The target was an NTP binding protein containing a STAS domain, from Pseudomonadota.

Target sequence: MIACDGERCRLGGAVTVDSVGGLLRELEPHLRGGVAELDFSAVEAADSAALALIFSAMRTARQEGRALRCTGMPASFTILADLYGVSDLLQA

Starting antibody Fv, numbered sequentially along each chain: VH: QVQLVQSGAEVKKPGASVKVSCKAFGYTFIEYIIHWVRQAPGQGLEWVGWINPDFDITYYAQKFQGRVTMTRDTSISTAYMELSRLRSDDTAVYYCARSHQGYHSGLDSWGQGTMVTVSS VL: DIQMTQSPSSVSASVGDRVTIACQASQYISLLLNWYQQRPGKAPQLLIYKASTLQSGVPSRFSGSGSGTDFTLTINSLQPEDFATYYCQQEYDRLLTFGGGTKLEIK

The two are predicted to dock like this:
Amino acid sequence: MIACDGERCRLGGAVTVDSVGGLLRELEPHLRGGVAELDFSAVEAADSAALALIFSAMRTARQEGRALRCTGMPASFTILADLYGVSDLLQA
Amino acid sequence: QVQLVQSGAEVKKPGASVKVSCKAFGYTFIEYIIHWVRQAPGQGLEWVGWINPDFDITYYAQKFQGRVTMTRDTSISTAYMELSRLRSDDTAVYYCARSHQGYHSGLDSWGQGTMVTVSS
Amino acid sequence: DIQMTQSPSSVSASVGDRVTIACQASQYISLLLNWYQQRPGKAPQLLIYKASTLQSGVPSRFSGSGSGTDFTLTINSLQPEDFATYYCQQEYDRLLTFGGGTKLEIK
Repeated sequence: MIACDGERCRLGGAVTVDSVGGLLRELEPHLRGGVAELDFSAVEAADSAALALIFSAMRTARQEGRALRCTGMPASFTILADLYGVSDLLQA
Repeated sequence: QVQLVQSGAEVKKPGASVKVSCKAFGYTFIEYIIHWVRQAPGQGLEWVGWINPDFDITYYAQKFQGRVTMTRDTSISTAYMELSRLRSDDTAVYYCARSHQGYHSGLDSWGQGTMVTVSS
Repeated sequence: DIQMTQSPSSVSASVGDRVTIACQASQYISLLLNWYQQRPGKAPQLLIYKASTLQSGVPSRFSGSGSGTDFTLTINSLQPEDFATYYCQQEYDRLLTFGGGTKLEIK
């Protein structure tokens, strides 16, 4: 689920292979409509699809001229990024 | 102290081109989008376009598409706007201004403006 | 394009007066509305961003409100330096647009 306020979107619940497609479809109009921050502080579960969500959202924001910020990421995101060798891509 | 310093006034004939520069001081150049905004004498503000110097991505107002090119040189913290096929209604003061690329800041610093006069 | 309609186009007021300037967007823009002051012969200066947040160094007699499509700039207790032109501008779309301006003149 997501909750957006025009500046940021807060994601909650699961960010997994089963949910990422729906989350991205819901996020897209907000990313194109001015949102510049994704807040993961309410995320309860994640798998490697969370990284795919982040990179896809960053690509969309870049098209709008924004450097998307990702905040409140649980330690599992950092561990997953390190495991898949993409930690550098989360910096920015 | 944040500062945007623009190149000097230009007088041009119809059909010519003009290139205005905007040099940034006092901040990390690639963290901010550079916008170009013009103001014809006695008129309001008109947005021309922006360049994100970090990604080298541009976006132009439809009115200027095909006539404007925005570029940057990050080694000297400078943005440029080139407007071609000038006509008399392009006579205006051209401002550069910055906004943060990662959050909504508004256009929080403006250059002093560059008068471009197009006359026969 | 998101059209920004400012009203009034001009207003005359005295030092000490309260002035309200309106700005309407042609579509929803959340709170992503900025206000600028431009004194004659000078570059515009940011007063308020995100509808209601004062830029650093801006006097507290300036305030902004609104969200969605309808926004207001209020100047309480006008000072001589406040006689200028005011512009609203939306930051919702990557295609930025300004209102037509409101000229505030001394009565």

All effects on binding were estimated from computed structures, and none was tested experimentally.

When VH Trp50 was mutated to Tyr, predicted binding went down sharply. In CDR-H2, the tryptophan had rested against target Glu64 and Gly65, whereas the mutant could not be placed reliably on the target. A smaller aromatic ring apparently could not replace the broad indole, so Trp50 stayed.

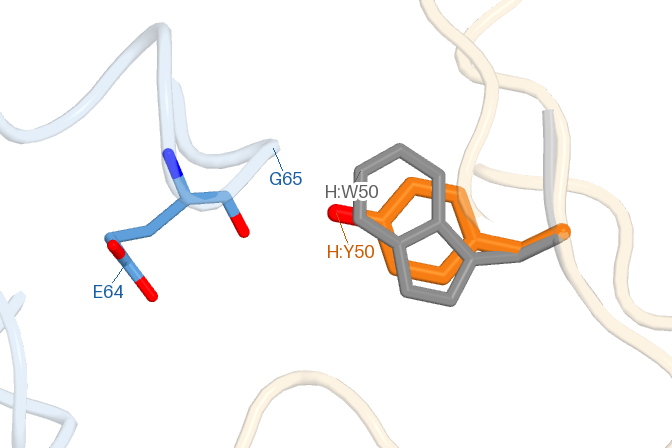
VH Trp50 to Tyr, overlaid on the parent pose, with the old side chain gray, the new one orange, and target Glu64 and Gly65 blue. These views use one predicted model apiece and draw its polar contacts as dashes; the text follows the consensus of the predictions, so the two can differ.

Modeled binding, given VH Trp50 to Ser, dropped steeply. Serine offered little surface to cover target Glu64 and Gly65, and no dependable pose emerged. Together with the tyrosine result, this suggested a need for tryptophan's size and shape.

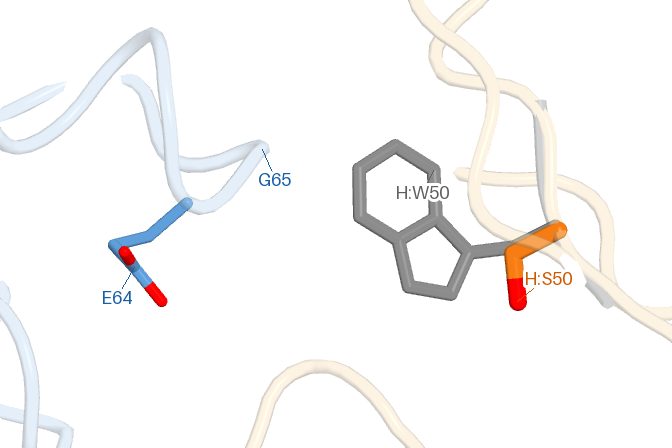
VH Trp50 to Ser, overlaid on the parent pose beside target Glu64 and Gly65.

Given VH Ile33 to Gln and VL Tyr92 to Thr, the mutant was expected to bind far less well than the parent sequence. Ile33 in CDR-H1 had covered target Gly65, and Tyr92 in CDR-L3 had covered target Gly33. The new contacts were uncertain, and the loss could not be assigned to either mutation alone.

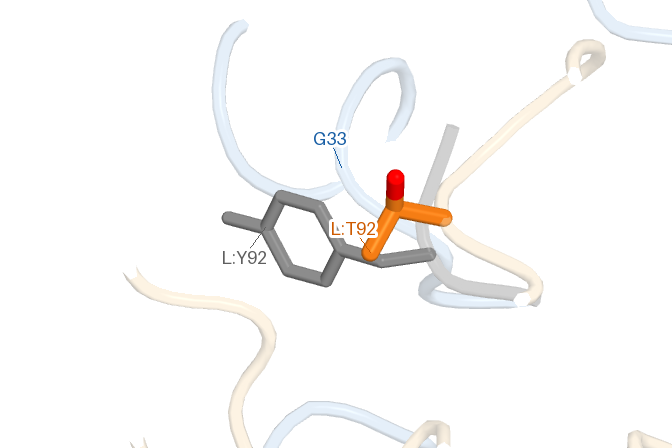
VL Tyr92 to Thr, overlaid on the parent pose beside target Gly33.

With VH Ile33 changed to Thr, predicted binding went down. The mutant's placement was unresolved. Threonine kept isoleucine's branching but was shorter and more polar, probably making it a poorer cover for the backbone at target Gly65.

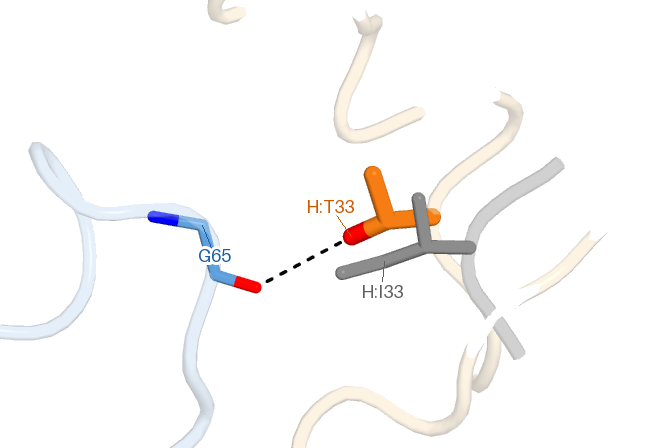
VH Ile33 to Thr, with target Gly65.

Computed binding, given VL Tyr92 to Lys, dropped a long way. A flexible, charged chain replaced the ring that had lain on target Gly33, and the complex had no clear arrangement. Because glycine leaves its backbone accessible, a flat ring plausibly suited that spot better. The starting design remained the parent sequence.

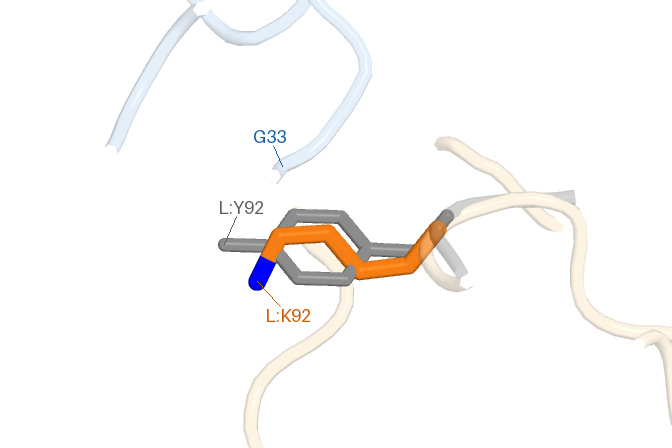
VL Tyr92 to Lys, overlaid on the parent pose beside target Gly33.

Given VL Leu32 to Phe, the mutant was expected to surpass the parent sequence in binding. This CDR-L1 leucine had touched target Gly34, while phenylalanine reached both Gly34 and Glu7. Elsewhere, VL Ser30 lost its hydrogen bond to the backbone of target Asp5, and VL Leu31 and Lys50 stopped packing against Glu7. The ring's wider coverage seemed to outweigh those losses, and Phe32 was carried forward.

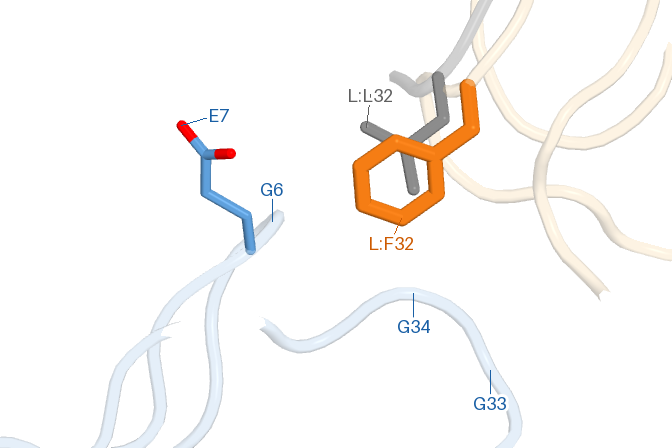
VL Leu32 to Phe, with target Gly6, Glu7, Gly33 and Gly34.

When VH Gln101 to Ser was combined with VL Lys50 to Tyr, predicted binding went down greatly. Gln101 in CDR-H3 had leaned on target Ala67 and shared a backbone hydrogen bond with it, while Lys50 in CDR-L2 had formed a salt bridge with target Glu7. The mutant gave no trustworthy pose. Reduced packing, the missing positive charge, or both could have been responsible, and neither mutation was kept.

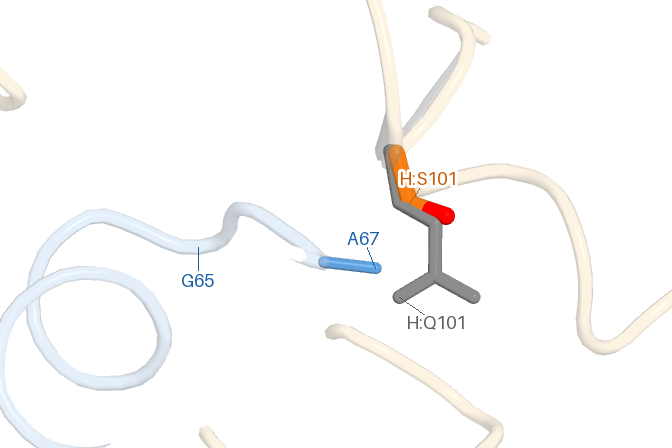
VH Gln101 to Ser, overlaid on the parent pose beside target Gly65 and Ala67.

Modeled binding, given VL Phe32 to Trp, dropped sharply. Phenylalanine had fitted against target Glu7 and Gly34, but the indole's contacts could not be established. With leucine also ranking lower, the site appeared to favor an aromatic ring of limited size.

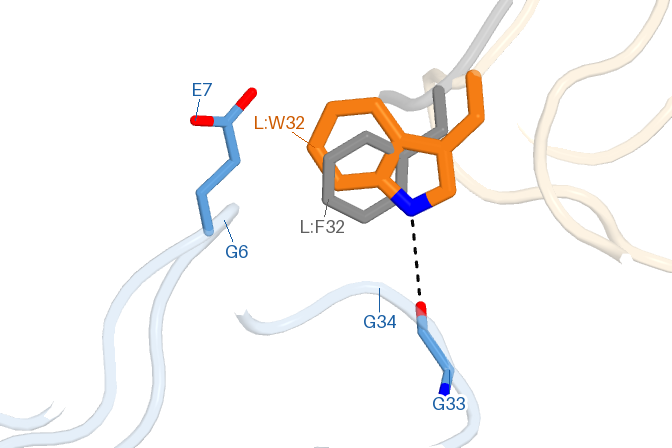
VL Phe32 to Trp, with target Gly6, Glu7, Gly33 and Gly34.

Given VL Ser30 to Asn, the mutant was predicted to bind better than the parent sequence. The CDR-L1 serine had only grazed target Gly6, whereas asparagine formed a hydrogen bond to its backbone. The longer amide side chain probably supplied the necessary reach. Asn30 joined Phe32 in the parent sequence.

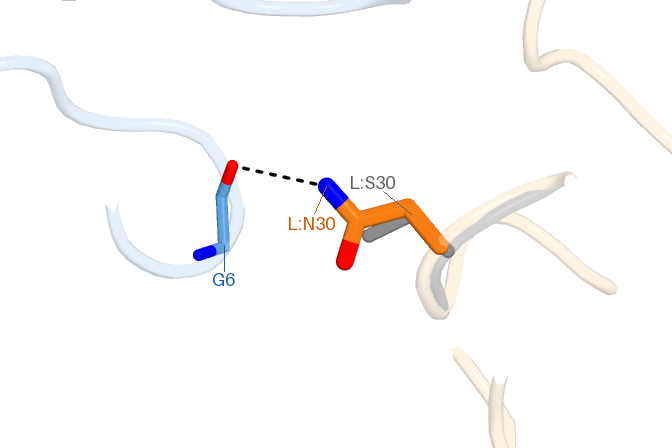
VL Ser30 to Asn, with target Gly6.

When VH Tyr103 was mutated to Thr, computed binding went down steeply. The CDR-H3 tyrosine had lain against target Arg69, and without it the binder's position was uncertain. An aromatic face can accommodate arginine's flat, charged group, a role that the small threonine presumably could not fill.

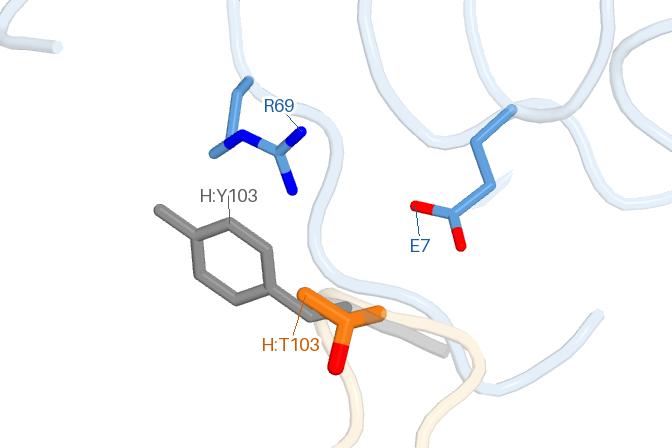
VH Tyr103 to Thr, with target Glu7 and Arg69.

Predicted binding, given VL Asn30 to Gly and VL Tyr92 to Gly, dropped greatly. Position 30 lost its hydrogen bond to target Gly6 and made no consistent contact. Tyr92 had covered target Gly33 and shared a backbone hydrogen bond with Gly34, but its replacement merely brushed target Arg32, Gly33 and Gly34. The bond from the VL Glu91 backbone to target Arg66 also disappeared. Lost side chains and looser loops may both have contributed, although the two mutations were not separated. Neither was retained.

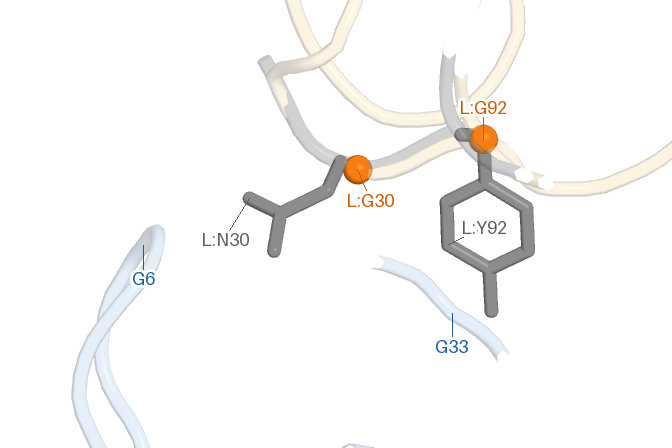
VL Tyr92 to Gly and VL Asn30 to Gly, with target Gly6 and Gly33.

Given VH His104 to Thr, the mutant was expected to fall far short of the parent sequence in binding. This CDR-H3 histidine had nestled against target Glu7 and Gly34 and hydrogen-bonded to the Gly34 backbone. No reliable complex was obtained with threonine, which was probably too short to provide both the packing and the bond.

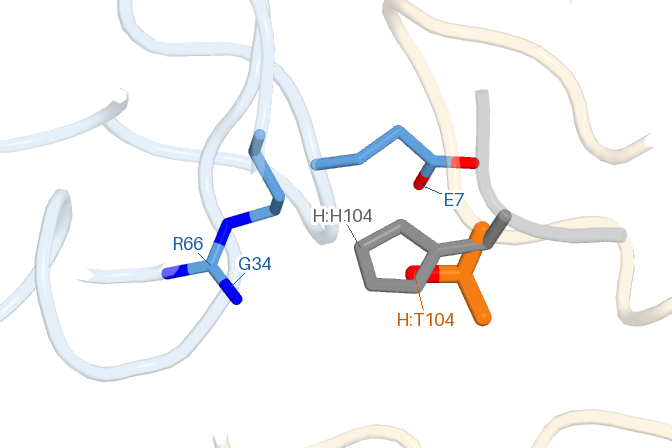
VH His104 to Thr, with target Glu7, Gly34 and Arg66.

With VH Gly102 to Ser and VL Phe32 to Glu, modeled binding went down sharply. The backbone of Gly102 in CDR-H3 had bonded to target Arg69, and Phe32 had covered target Glu7 and Gly34. The new contacts were unresolved. Replacing the ring with a negative charge near Glu7 was a plausible cause, but the serine's effect was not isolated. The parent sequence stayed unchanged.

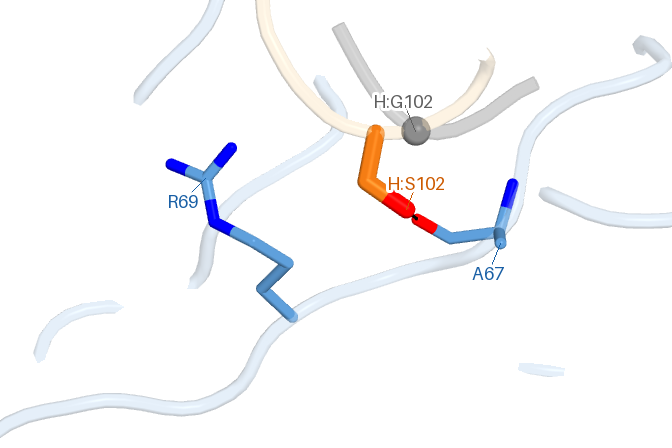
VH Gly102 to Ser, with target Ala67 and Arg69.

Predicted binding, given VH Gly102 to Ala and VL Asp93 to Ile, rose. Alanine preserved the backbone hydrogen bond to target Arg69 and added packing against it. In CDR-L3, Asp93 had lightly touched target Arg32 and Glu64, while isoleucine only skimmed Arg32. Hydrogen bonds from the backbones of VL Glu91 and Arg94, to target Arg66 and Glu64 respectively, were lost. The added methyl group or the removal of a negative charge near Glu64 might have helped, but neither could be credited alone. Both mutations were carried forward.

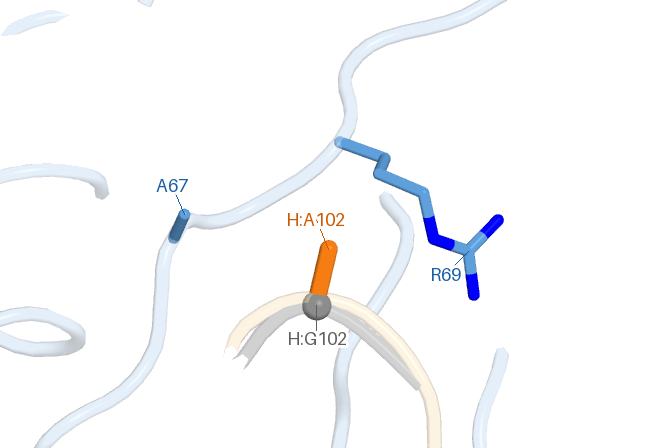
VH Gly102 to Ala, with target Ala67 and Arg69.

Given VL Glu91 to Tyr, the mutant was expected to trail the parent sequence in binding by a wide margin. Neither residue at this CDR-L3 position held a lasting target contact. VH Ala102 gained packing against target Ala67, as did VL Leu31 and Phe32 against target Gly6, while VL Tyr92 lost its backbone hydrogen bond with target Gly34. These mixed changes did not explain so large a decline. Glu91 was retained.

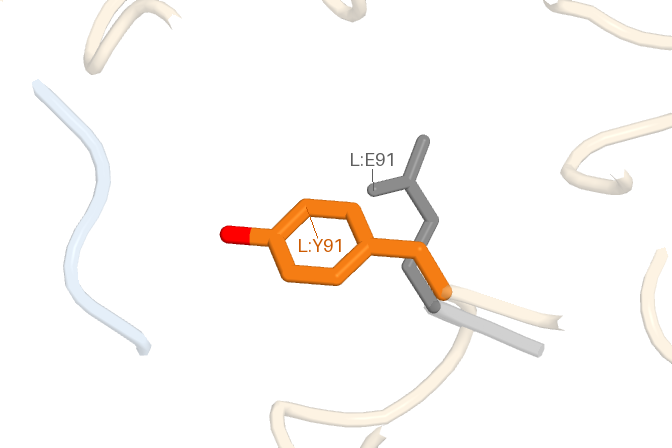
The VL Glu91 to Tyr mutation, with no target residue near enough to be drawn.

The highest-ranked design combined VH Gly102 to Ala with VL Ser30 to Asn, Leu32 to Phe and Asp93 to Ile. It was predicted to bind far better than the starting design, and its interface was modeled with confidence.

Final sequence: VH: QVQLVQSGAEVKKPGASVKVSCKAFGYTFIEYIIHWVRQAPGQGLEWVGWINPDFDITYYAQKFQGRVTMTRDTSISTAYMELSRLRSDDTAVYYCARSHQAYHSGLDSWGQGTMVTVSS VL: DIQMTQSPSSVSASVGDRVTIACQASQYINLFLNWYQQRPGKAPQLLIYKASTLQSGVPSRFSGSGSGTDFTLTINSLQPEDFATYYCQQEYIRLLTFGGGTKLEIK

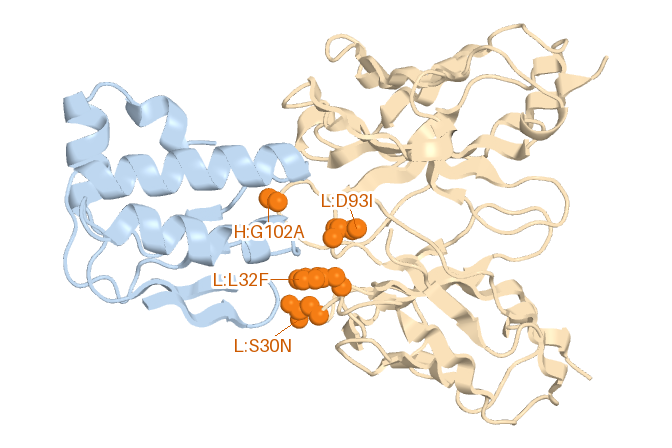
The whole final complex, with the target pale blue, the binder pale orange, and side chains that differ from the start as orange spheres.

Overall, the predictions favored rings and nonpolar side chains against the target's glycine-bearing loops: VH Trp50 and Ile33 at Gly65, VL Tyr92 at Gly33, and VL Phe32 and VH His104 at Glu7 and Gly34. They also favored an amide at VL position 30 to reach the target's Gly6 backbone, and an aromatic VH Tyr103 against target Arg69. A small VH Ala102 beside it was favored together with VL Ile93.

Other modeled contacts were never varied alone. VH Asn52 and Gln101 bonded to the target backbone, VH Phe55 and Ile57 covered target Arg62, and the positive VL Lys50 and Arg94 paired with target Glu7 and Glu64, respectively. The predictions argued against replacing the contact rings with smaller or flexible side chains, putting threonine at VH position 33, enlarging VL Phe32 to Trp, or changing VL Glu91 to Tyr, even though that glutamate lacked a steady target contact.